# Mutating a minibinder against a DUF6998 domain-containing protein

An arginine sits in a loop just ahead of a helix on the target, a DUF6998 domain-containing protein from Alphaproteobacteria. It marks one edge of the site where a 90-residue helical minibinder is modelled. Every structure and outcome described here is a prediction, and none comes from a binding measurement.

Target sequence: MIILPDPIKALYAAHIAMCKHFAHTGLTFTLDGKLVGDIGEAVVAEAFGITLCRQRTPGVDGHAVDGRSVQIKATGLAKAGPAFTPGEGIADHLIFVRIDFAAGNATVLYNGPEAPVRRLLPAIWSGTKVVRLAQVLITDATVSNERRLLRVR

Starting binder sequence: MLTDEQRAVLLRITDEIEELDEEQRREIEEGGDPEGPLAVEIARRFYAEMEAAQLSREIIRAFADILMNYSDDPIAIILGQAIYLYLLSQ

Computed backbone of the complex, before any changes:
């Protein structure tokens, strides 16, 4: 479990205030998208000592200390799996986290080779496709401890 | 640690749940929860497949827990509950 930095707690408090202000609209204002992805990359990179790429390479967010390429996926939703788009390369390693803004933490749901998760997708697809969370958890259970990235923080 | 064959059995079961047609899904939901006849029949078949793959009771329980707690598909949740109840009866 990764503890979220205090600035993210402040962001969440402001988000809640906004939702309350506009409650009459019926809109949900889901914390999602690029912001959640960037938060996930930042907190995972710090926790695992990953050096993030300065220029985005599709399918690779950074590199571990041992040189493995790493993709980082994040969701703010309780039961969502990781999302992939066609044309992304396959990194050596995948870390998938669920961010719980209310609790102020991120839970690592997958820490292992990326290829077994990517094989759960069709060979060819269009648009964004989400791998089902249940299948990701089954796949994580098959990852040997030797293959996992270790926390540095 | 799961073997490749054991992992494939579990993944295939998740695919079979996804591939249930609308009539089967309706029957499971209208059958009244994990004790309905179709849910029980499917759960027994999945349990037998997991047992034939030599998955332990602990792993079968963990798989049922994944379906119940980490699926957004109500049919998967019901079938996870049915597997859990069948496991307890064994």
């Amino acid at each position: 479990m990764i503890i979220l930095p205090d600035p993210i707690k402040a962001l969440y408090a402001a988000h809640i205030a906004m939702c309350k202000h506009f409650a009459h609209t019926g809109l949900t204002f889901t914390l999602d998208g690029k912001l959640v992805g960037d938060i996930g990359e930042a907190v995972v990179a710090e926790a695992f000592g990953i050096t993030l790429c300065r220029q985005r390479t599709p399918g690779v967010d950074g590199h571990a200390v041992d040189g493995r390429s790493v993709q980082i996926k994040a969701t703010g939703l309780a039961k969502a799996g990781p999302a992939f788009t066609p044309g992304e390369g396959i990194a050596d390693h995948l870390i998938f986290v669920r961010i719980d803004f209310a609790a102020g933490n991120a839970t690592v749901l997958y820490n292992g080779p990326e290829a077994p998760v990517r094989r759960l997708l069709p060979a060819i697809w269009s648009g964004t496709k989400v791998v089902r969370l249940a299948q990701v958890l089954i796949t994580d259970a098959t990852v040997s401890n030797e293959r996992r990235l270790l926390r540095v923080r | 640690m799961l073997t490749d064959e054991q992992r494939a059995v579990l993944l295939r079961i998740t695919d079979e749940i996804e591939e249930l047609d609308e009539e089967q899904r309706r029957e499971i939901e209208e059958g009244g929860d994990p004790e309905g006849p179709l849910a029980v029949e499917i759960a027994r078949r999945f349990y037998a497949e997991m047992e034939a793959a030599q998955l332990s009771r602990e792993i079968i329980r963990a798989f049922a827990d994944i379906l119940m707690n980490y699926s957004d598909d109500p049919i998967a949740i019901i079938l996870g509950q049915a597997i859990y109840l069948y496991l307890l009866s064994q």

The arginine is Arg132. The binder's first helix runs past it and along target Gln135, Ile138 and Thr142, while its fourth helix meets target Leu133, Ala134, Leu137 and Ile138. Each round mutates the best binder so far, called the incumbent, and is compared with it.

## Round 1: T14E and I42F

Binder Thr14, in the first helix, makes a backbone hydrogen bond with target Arg132 and also hydrogen-bonds to Gln135. It becomes glutamate, while binder Ile42, in the third helix and without lasting target contact, becomes phenylalanine.

The variant ranks higher and becomes the incumbent. Glu14 forms a salt bridge with target Arg132 and rests against Ala134 and Ile138, while Phe42 stays out of the interface. Glutamate plausibly suits this border between charged and nonpolar surface, with a carboxylate for one and a short hydrocarbon stem for the other, though Phe42 may contribute indirectly.

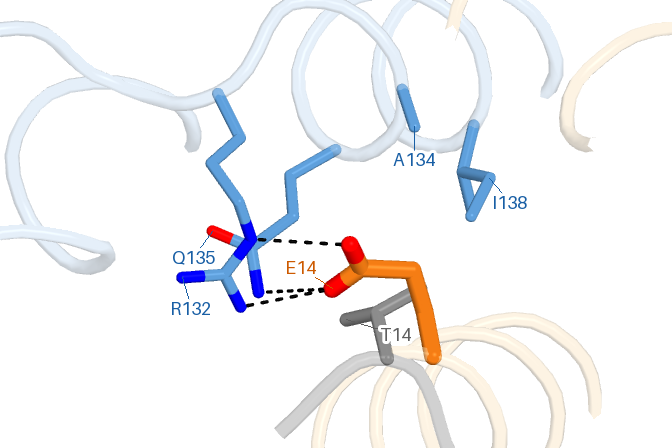
T14E is shown with the old side chain in gray, the new one in orange, and target Arg132, Ala134, Gln135 and Ile138 in blue. Each close-up shows one of several predicted models, with close polar atoms joined by dashes; the text follows the consensus of the predictions, so the two can differ.

## Round 2: M1G and I77V

Glycine replaces binder Met1, which lies against target Thr142, Val143 and Ser144. Valine replaces Ile77, which grazes target Lys79 from the binder's fifth helix.

Predicted affinity falls sharply, and the incumbent stays. Gly1 only brushes target Thr142, and Val77 keeps no regular contact. Both mutations remove nonpolar bulk, so lost packing is a likely cause, but their shares cannot be separated.

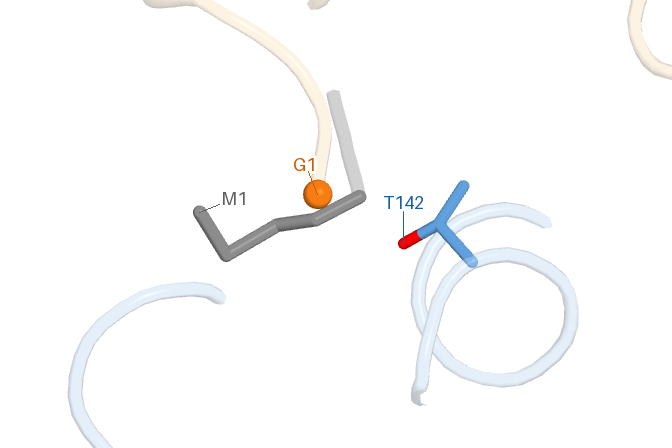
M1G appears beside target Thr142, with the old binder superimposed on the new pose.

## Round 3: M1Q and A48D

Binder Met1, still lying along target Thr142 to Ser144, now becomes glutamine. Ala48, in the binder's third helix and outside the interface, becomes aspartate.

This pair ranks far lower and is dropped. The binder can no longer be placed reliably, so there are no new contacts to interpret. Glutamine may be too polar to stand in for methionine, or aspartate, a poor helix former, may unsettle the fold.

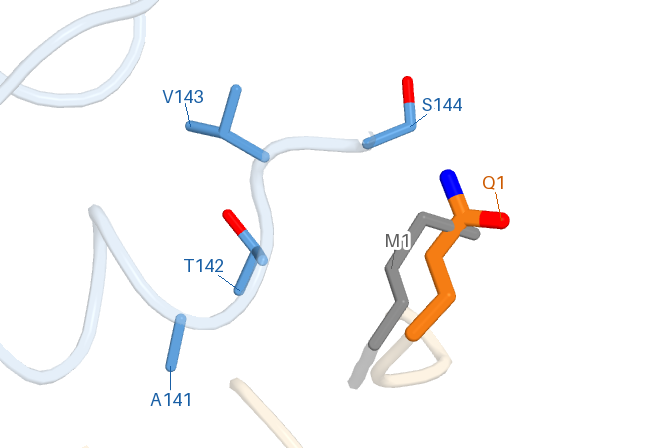
M1Q is overlaid on the earlier design's pose, near target Ala141, Thr142, Val143 and Ser144.

## Round 4: E14A and R26E

Alanine takes the place of binder Glu14, which pairs with target Arg132 and touches Ala134 and Ile138. In the binder's second helix, Arg26, which has no regular target partner, becomes glutamate.

The result is a large fall in predicted affinity, and neither mutation is kept. No dependable pose emerges. Alanine cannot form the salt bridge, which is the simplest explanation, although the charge reversal at position 26 may also matter.

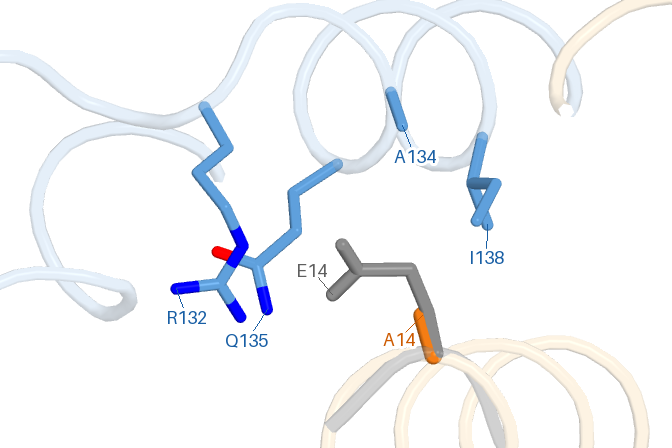
E14A is placed on the earlier design's pose among target Arg132, Ala134, Gln135 and Ile138.

## Round 5: D15N and D72A

Binder Asp15, in the first helix, forms a salt bridge with target Arg132 and a hydrogen bond with Gln135. It becomes asparagine, and binder Asp72, a loop residue that skims target Lys79, becomes alanine.

Predicted affinity rises greatly, and both mutations join the incumbent. Asn15 hydrogen-bonds to target Arg132 and Gln135, while Ala72 still only skims Lys79. The contacts alone do not explain so large a gain. With binder Glu14 and Glu18 already paired to the arginine, a neutral amide may ease the crowding of negative charge while preserving hydrogen bonds. D72A also removes a negative charge and may share the credit.

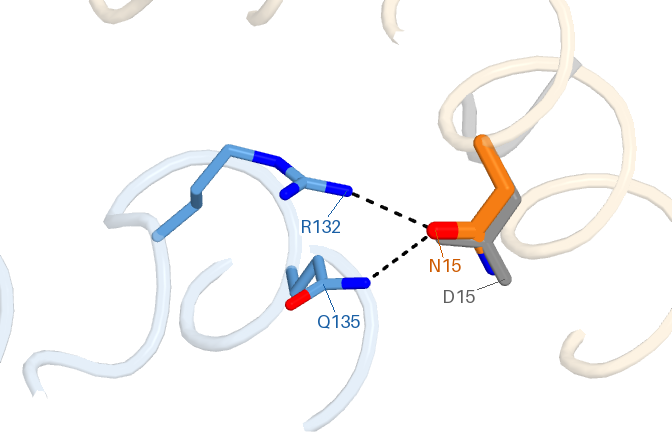
D15N is shown with target Arg132 and Gln135.

## Round 6: M1G

Binder Met1, which touches target Thr142, Val143 and Ser144 in the new incumbent too, becomes glycine with no accompanying mutation.

The variant ranks lower, so methionine stays. Gly1 has no lasting contact, and its neighbors suffer as well. Binder Leu2 loses its packing and backbone hydrogen bond with target Ala141. Binder Arg7 loses a hydrogen bond to the backbone of target Pro116 and sits near the similarly charged target Arg119. Methionine thus seems to help seat the whole start of the chain.

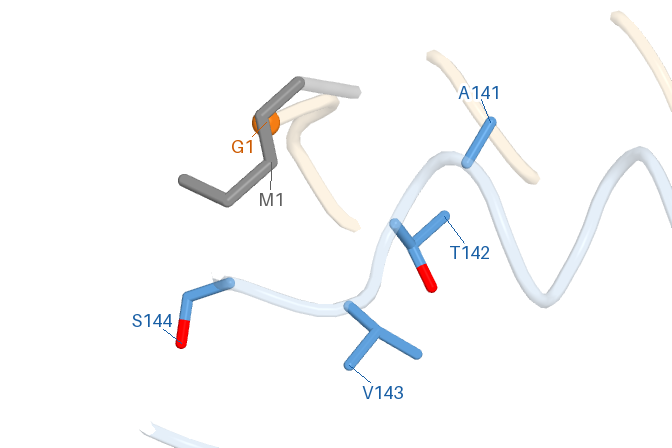
M1G is shown alongside target Ala141, Thr142, Val143 and Ser144.

## Round 7: M1G and E19D

Glycine again replaces binder Met1 beside target Thr142 to Ser144. Binder Glu19, a first-helix residue without a regular target contact, shortens to aspartate.

Predicted affinity falls, leaving the incumbent in place. Gly1 merely grazes target Ala141, and Asp19 finds no partner. Binder Arg7 loses its hydrogen bonds to target Pro116 and Thr139 and again approaches Arg119. The resemblance to M1G alone suggests that losing methionine accounts for much of the decline.

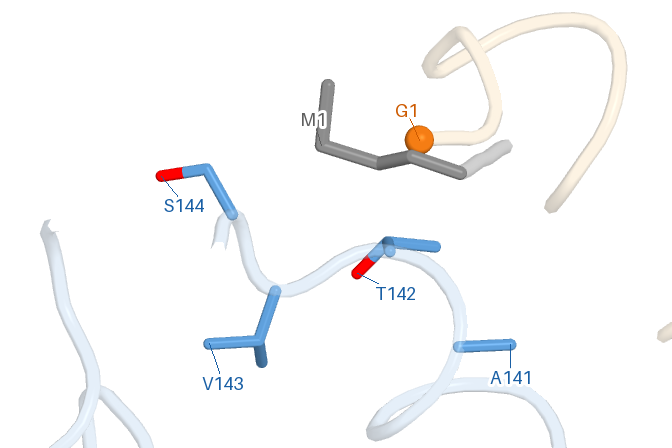
The M1G mutation of this pair appears with target Ala141 through Ser144.

## Round 8: N15W and E18K

Binder Asn15, hydrogen-bonded to target Arg132 and Gln135, becomes tryptophan. One helical turn along, binder Glu18, which lies against Arg132 and forms a salt bridge with it, becomes lysine.

The design ranks far lower and is discarded, with its position on the target left uncertain. Lysine would be expected to repel the arginine, and tryptophan is probably too bulky to reproduce the amide's hydrogen bonds. Either could be responsible.

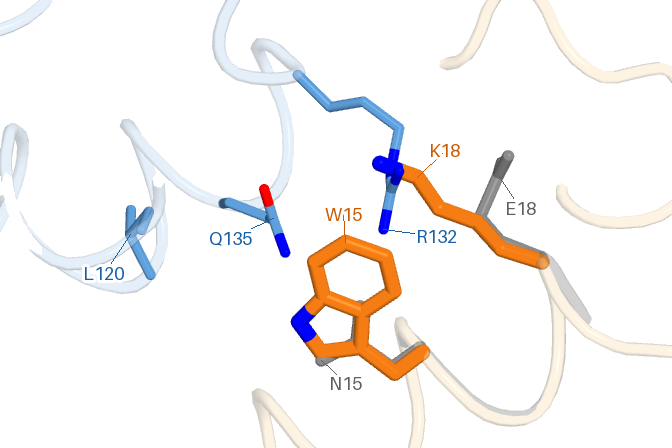
N15W and E18K are overlaid on the earlier design's pose, with target Leu120, Arg132 and Gln135.

## Round 9: L11Y and Y70S

Tyrosine replaces binder Leu11, which nestles against target Leu120, Gln135 and Ile138 from the first helix. Serine replaces binder Tyr70, which covers target Leu133 and Leu137 from the fourth.

The pair ranks below the incumbent and is not carried forward. Tyr11 retains target Leu120 and Ile138 and hydrogen-bonds to Thr139, but Ser70 reaches only Leu133. Binder Glu14 and Ile66 gain some packing, while binder Met1 lets go of target Ser144 and binder Leu2 of target Ala141. Reduced cover over Leu137 and a looser chain terminus may outweigh the new hydrogen bond.

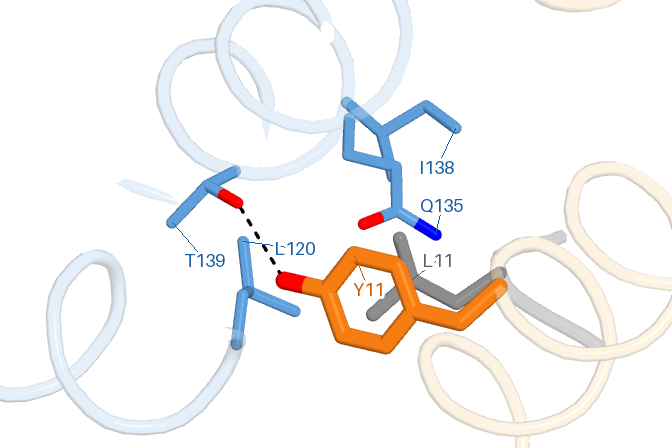
L11Y is shown among target Leu120, Gln135, Ile138 and Thr139.

## Round 10: L2M and E18D

Binder Leu2, in the opening loop, touches target Ala141 and Thr142 and shares a backbone hydrogen bond with Ala141. It becomes methionine, while binder Glu18, a salt-bridge partner of target Arg132, becomes aspartate.

Predicted affinity falls steeply, and the incumbent holds. Although both swaps look conservative, no trustworthy pose results. Aspartate keeps the charge but may lack the reach for the arginine, and flexible methionine may fit less snugly than leucine.

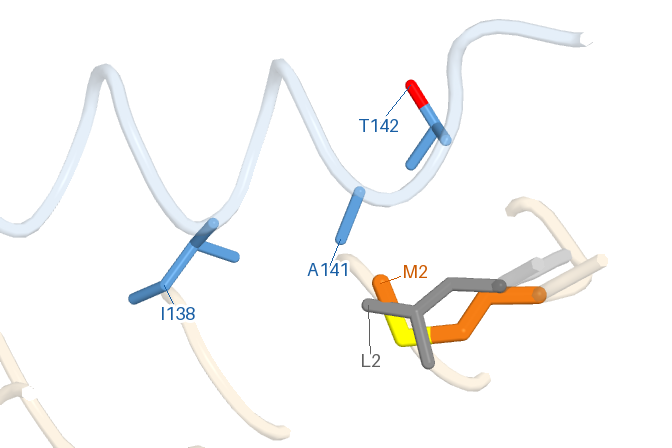
L2M is superimposed on the earlier design's pose beside target Ile138, Ala141 and Thr142.

## Round 11: T3H and E14W

Histidine replaces binder Thr3, a loop residue in faint contact with target Thr142. Tryptophan replaces binder Glu14, which pairs with target Arg132 and leans on Ala134.

This variant ranks much lower and is set aside. His3 has no lasting contact, and Trp14 lies on target Ala134 and Leu137 with no salt bridge. The whole binder shifts: its first residues lose contacts with target Ala141, Thr142 and Ser144, and its Tyr70 now meets target Arg98, Thr107 and Leu109. The large indole probably forces the move, though T3H is not tested separately.

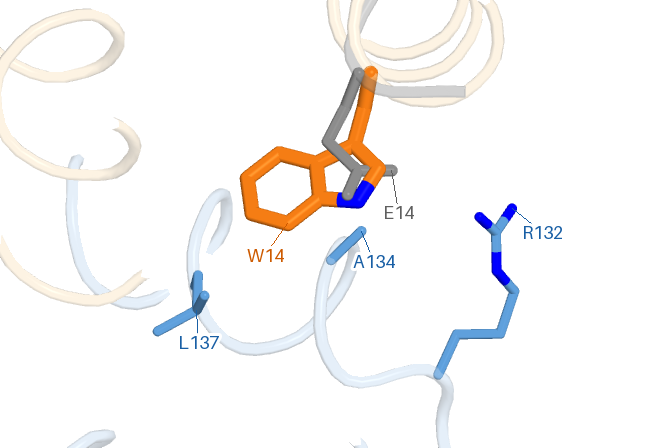
E14W appears with target Arg132, Ala134 and Leu137, with the old binder superimposed on the new pose.

## Round 12: F63L

Binder Phe63, in the fourth helix, presses against target Ile138. It becomes leucine.

Predicted affinity falls a long way, so phenylalanine is retained. The variant has no reliable placement, and here a single mutation is responsible. Being hydrophobic is apparently not enough: the ring's size and flat shape may be needed to meet Ile138 or to brace the binder's own helices.

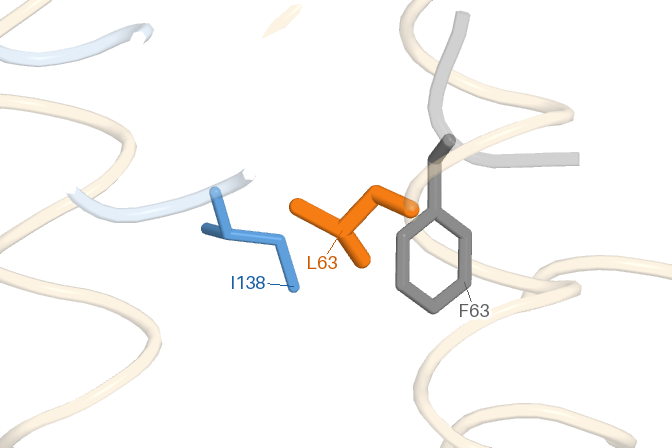
F63L is shown next to target Ile138.

## Round 13: F63Q and Y70F

Glutamine now replaces binder Phe63 at target Ile138. Binder Tyr70, lying on target Leu133 and Leu137, becomes phenylalanine.

The pair ranks far lower, its pose is unresolved, and the incumbent remains. Since leucine at position 63 already fares badly, losing that ring is the likelier cause. The value of the Tyr70 hydroxyl remains unknown.

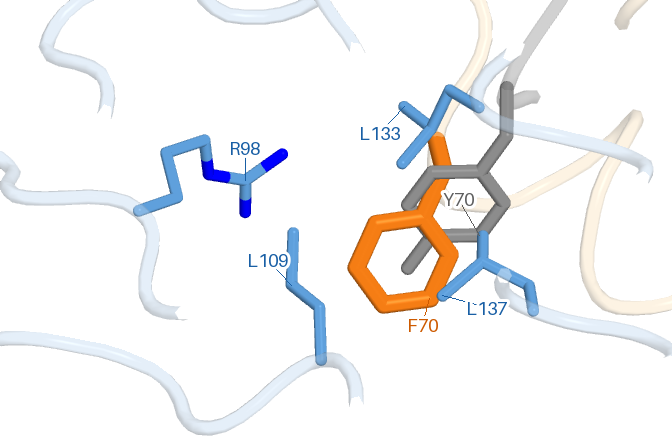
Y70F is shown with target Arg98, Leu109, Leu133 and Leu137.

## Round 14: R7Y

Binder Arg7, in the first helix, hydrogen-bonds to target Thr139 and the backbone of Pro116, and rests on Thr139 and Thr142. It becomes tyrosine.

Predicted affinity rises, making this the new incumbent. Tyr7 keeps a hydrogen bond to target Thr139 and lies against Ile138 as well as both threonines. Binder Glu14 gains packing against target Gln135, although the bond to Pro116 is gone and binder Leu2 loses its backbone bond to target Ala141. The ring likely covers nonpolar surface better while its hydroxyl preserves a polar link. Removing a positive charge near target Arg119 may also help.

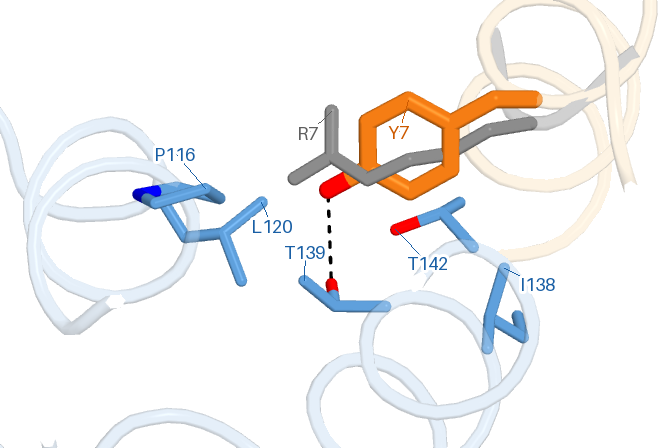
R7Y is shown among target Pro116, Leu120, Ile138, Thr139 and Thr142.

## Round 15: I66N

Binder Ile66, in the fourth helix, fits against target Ala134, Leu137 and Ile138. It becomes asparagine.

The variant ranks far lower, and isoleucine stays. No convincing pose is found. That target patch is nonpolar, so an amide buried there would probably shed its water without finding hydrogen-bond partners in return.

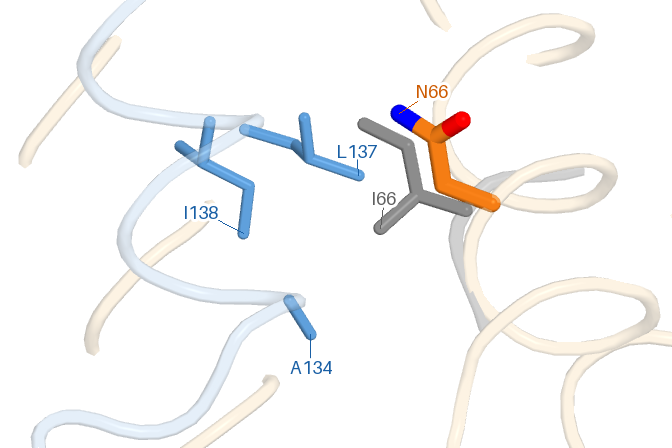
I66N is overlaid on the earlier design's pose against target Ala134, Leu137 and Ile138.

## The design carrying R7Y, T14E, D15N, I42F and D72A

The best design overall is the incumbent from round 14, which also carries the mutations of rounds 1 and 5. It ranks far higher than the starting binder, and its interface is predicted with confidence.

Final binder sequence: MLTDEQYAVLLRIENEIEELDEEQRREIEEGGDPEGPLAVEFARRFYAEMEAAQLSREIIRAFADILMNYSADPIAIILGQAIYLYLLSQ

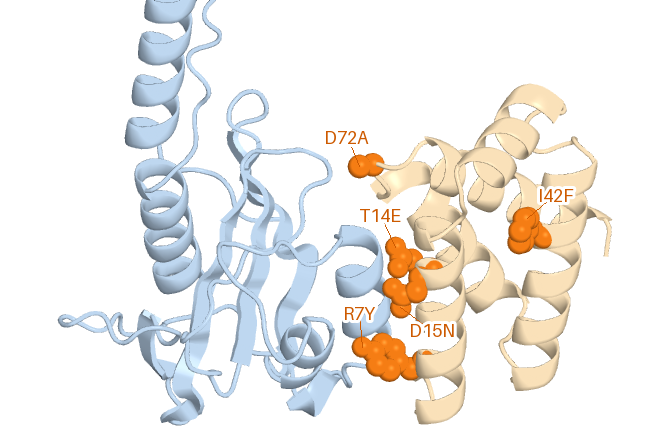
The whole final complex is shown with the target in pale blue, the binder in pale orange, and the side chains that differ from the start as orange spheres.

## What this target wants from a binder

Around target Arg132 and Gln135, the predictions favor glutamates at binder positions 14 and 18, with a neutral asparagine at 15. Designs that remove, shorten or reverse those glutamates, or put tryptophan at 14 or 15, rank far lower. All of this evidence comes from paired mutations, so it supports the arrangement more firmly than any one residue. Phe42 and Ala72 likewise have no separately established benefit.

Over target Ala134, Leu137 and Ile138, the predictions favor close-fitting nonpolar surfaces. Single mutations give the clearest evidence, supporting binder Phe63 over leucine, Ile66 over asparagine, and Tyr7 over arginine. Binder Leu10 and Leu11 add cover on Ile138, and Tyr70 extends the interface to target Leu133. Smaller or more polar side chains on this face of the fourth helix are best avoided.

Along target Ala141 to Ser144, the predictions favor keeping binder Met1 and, less certainly, Leu2. Glycine at position 1 lowers predicted affinity even alone, so the start of the chain should be treated as part of the interface.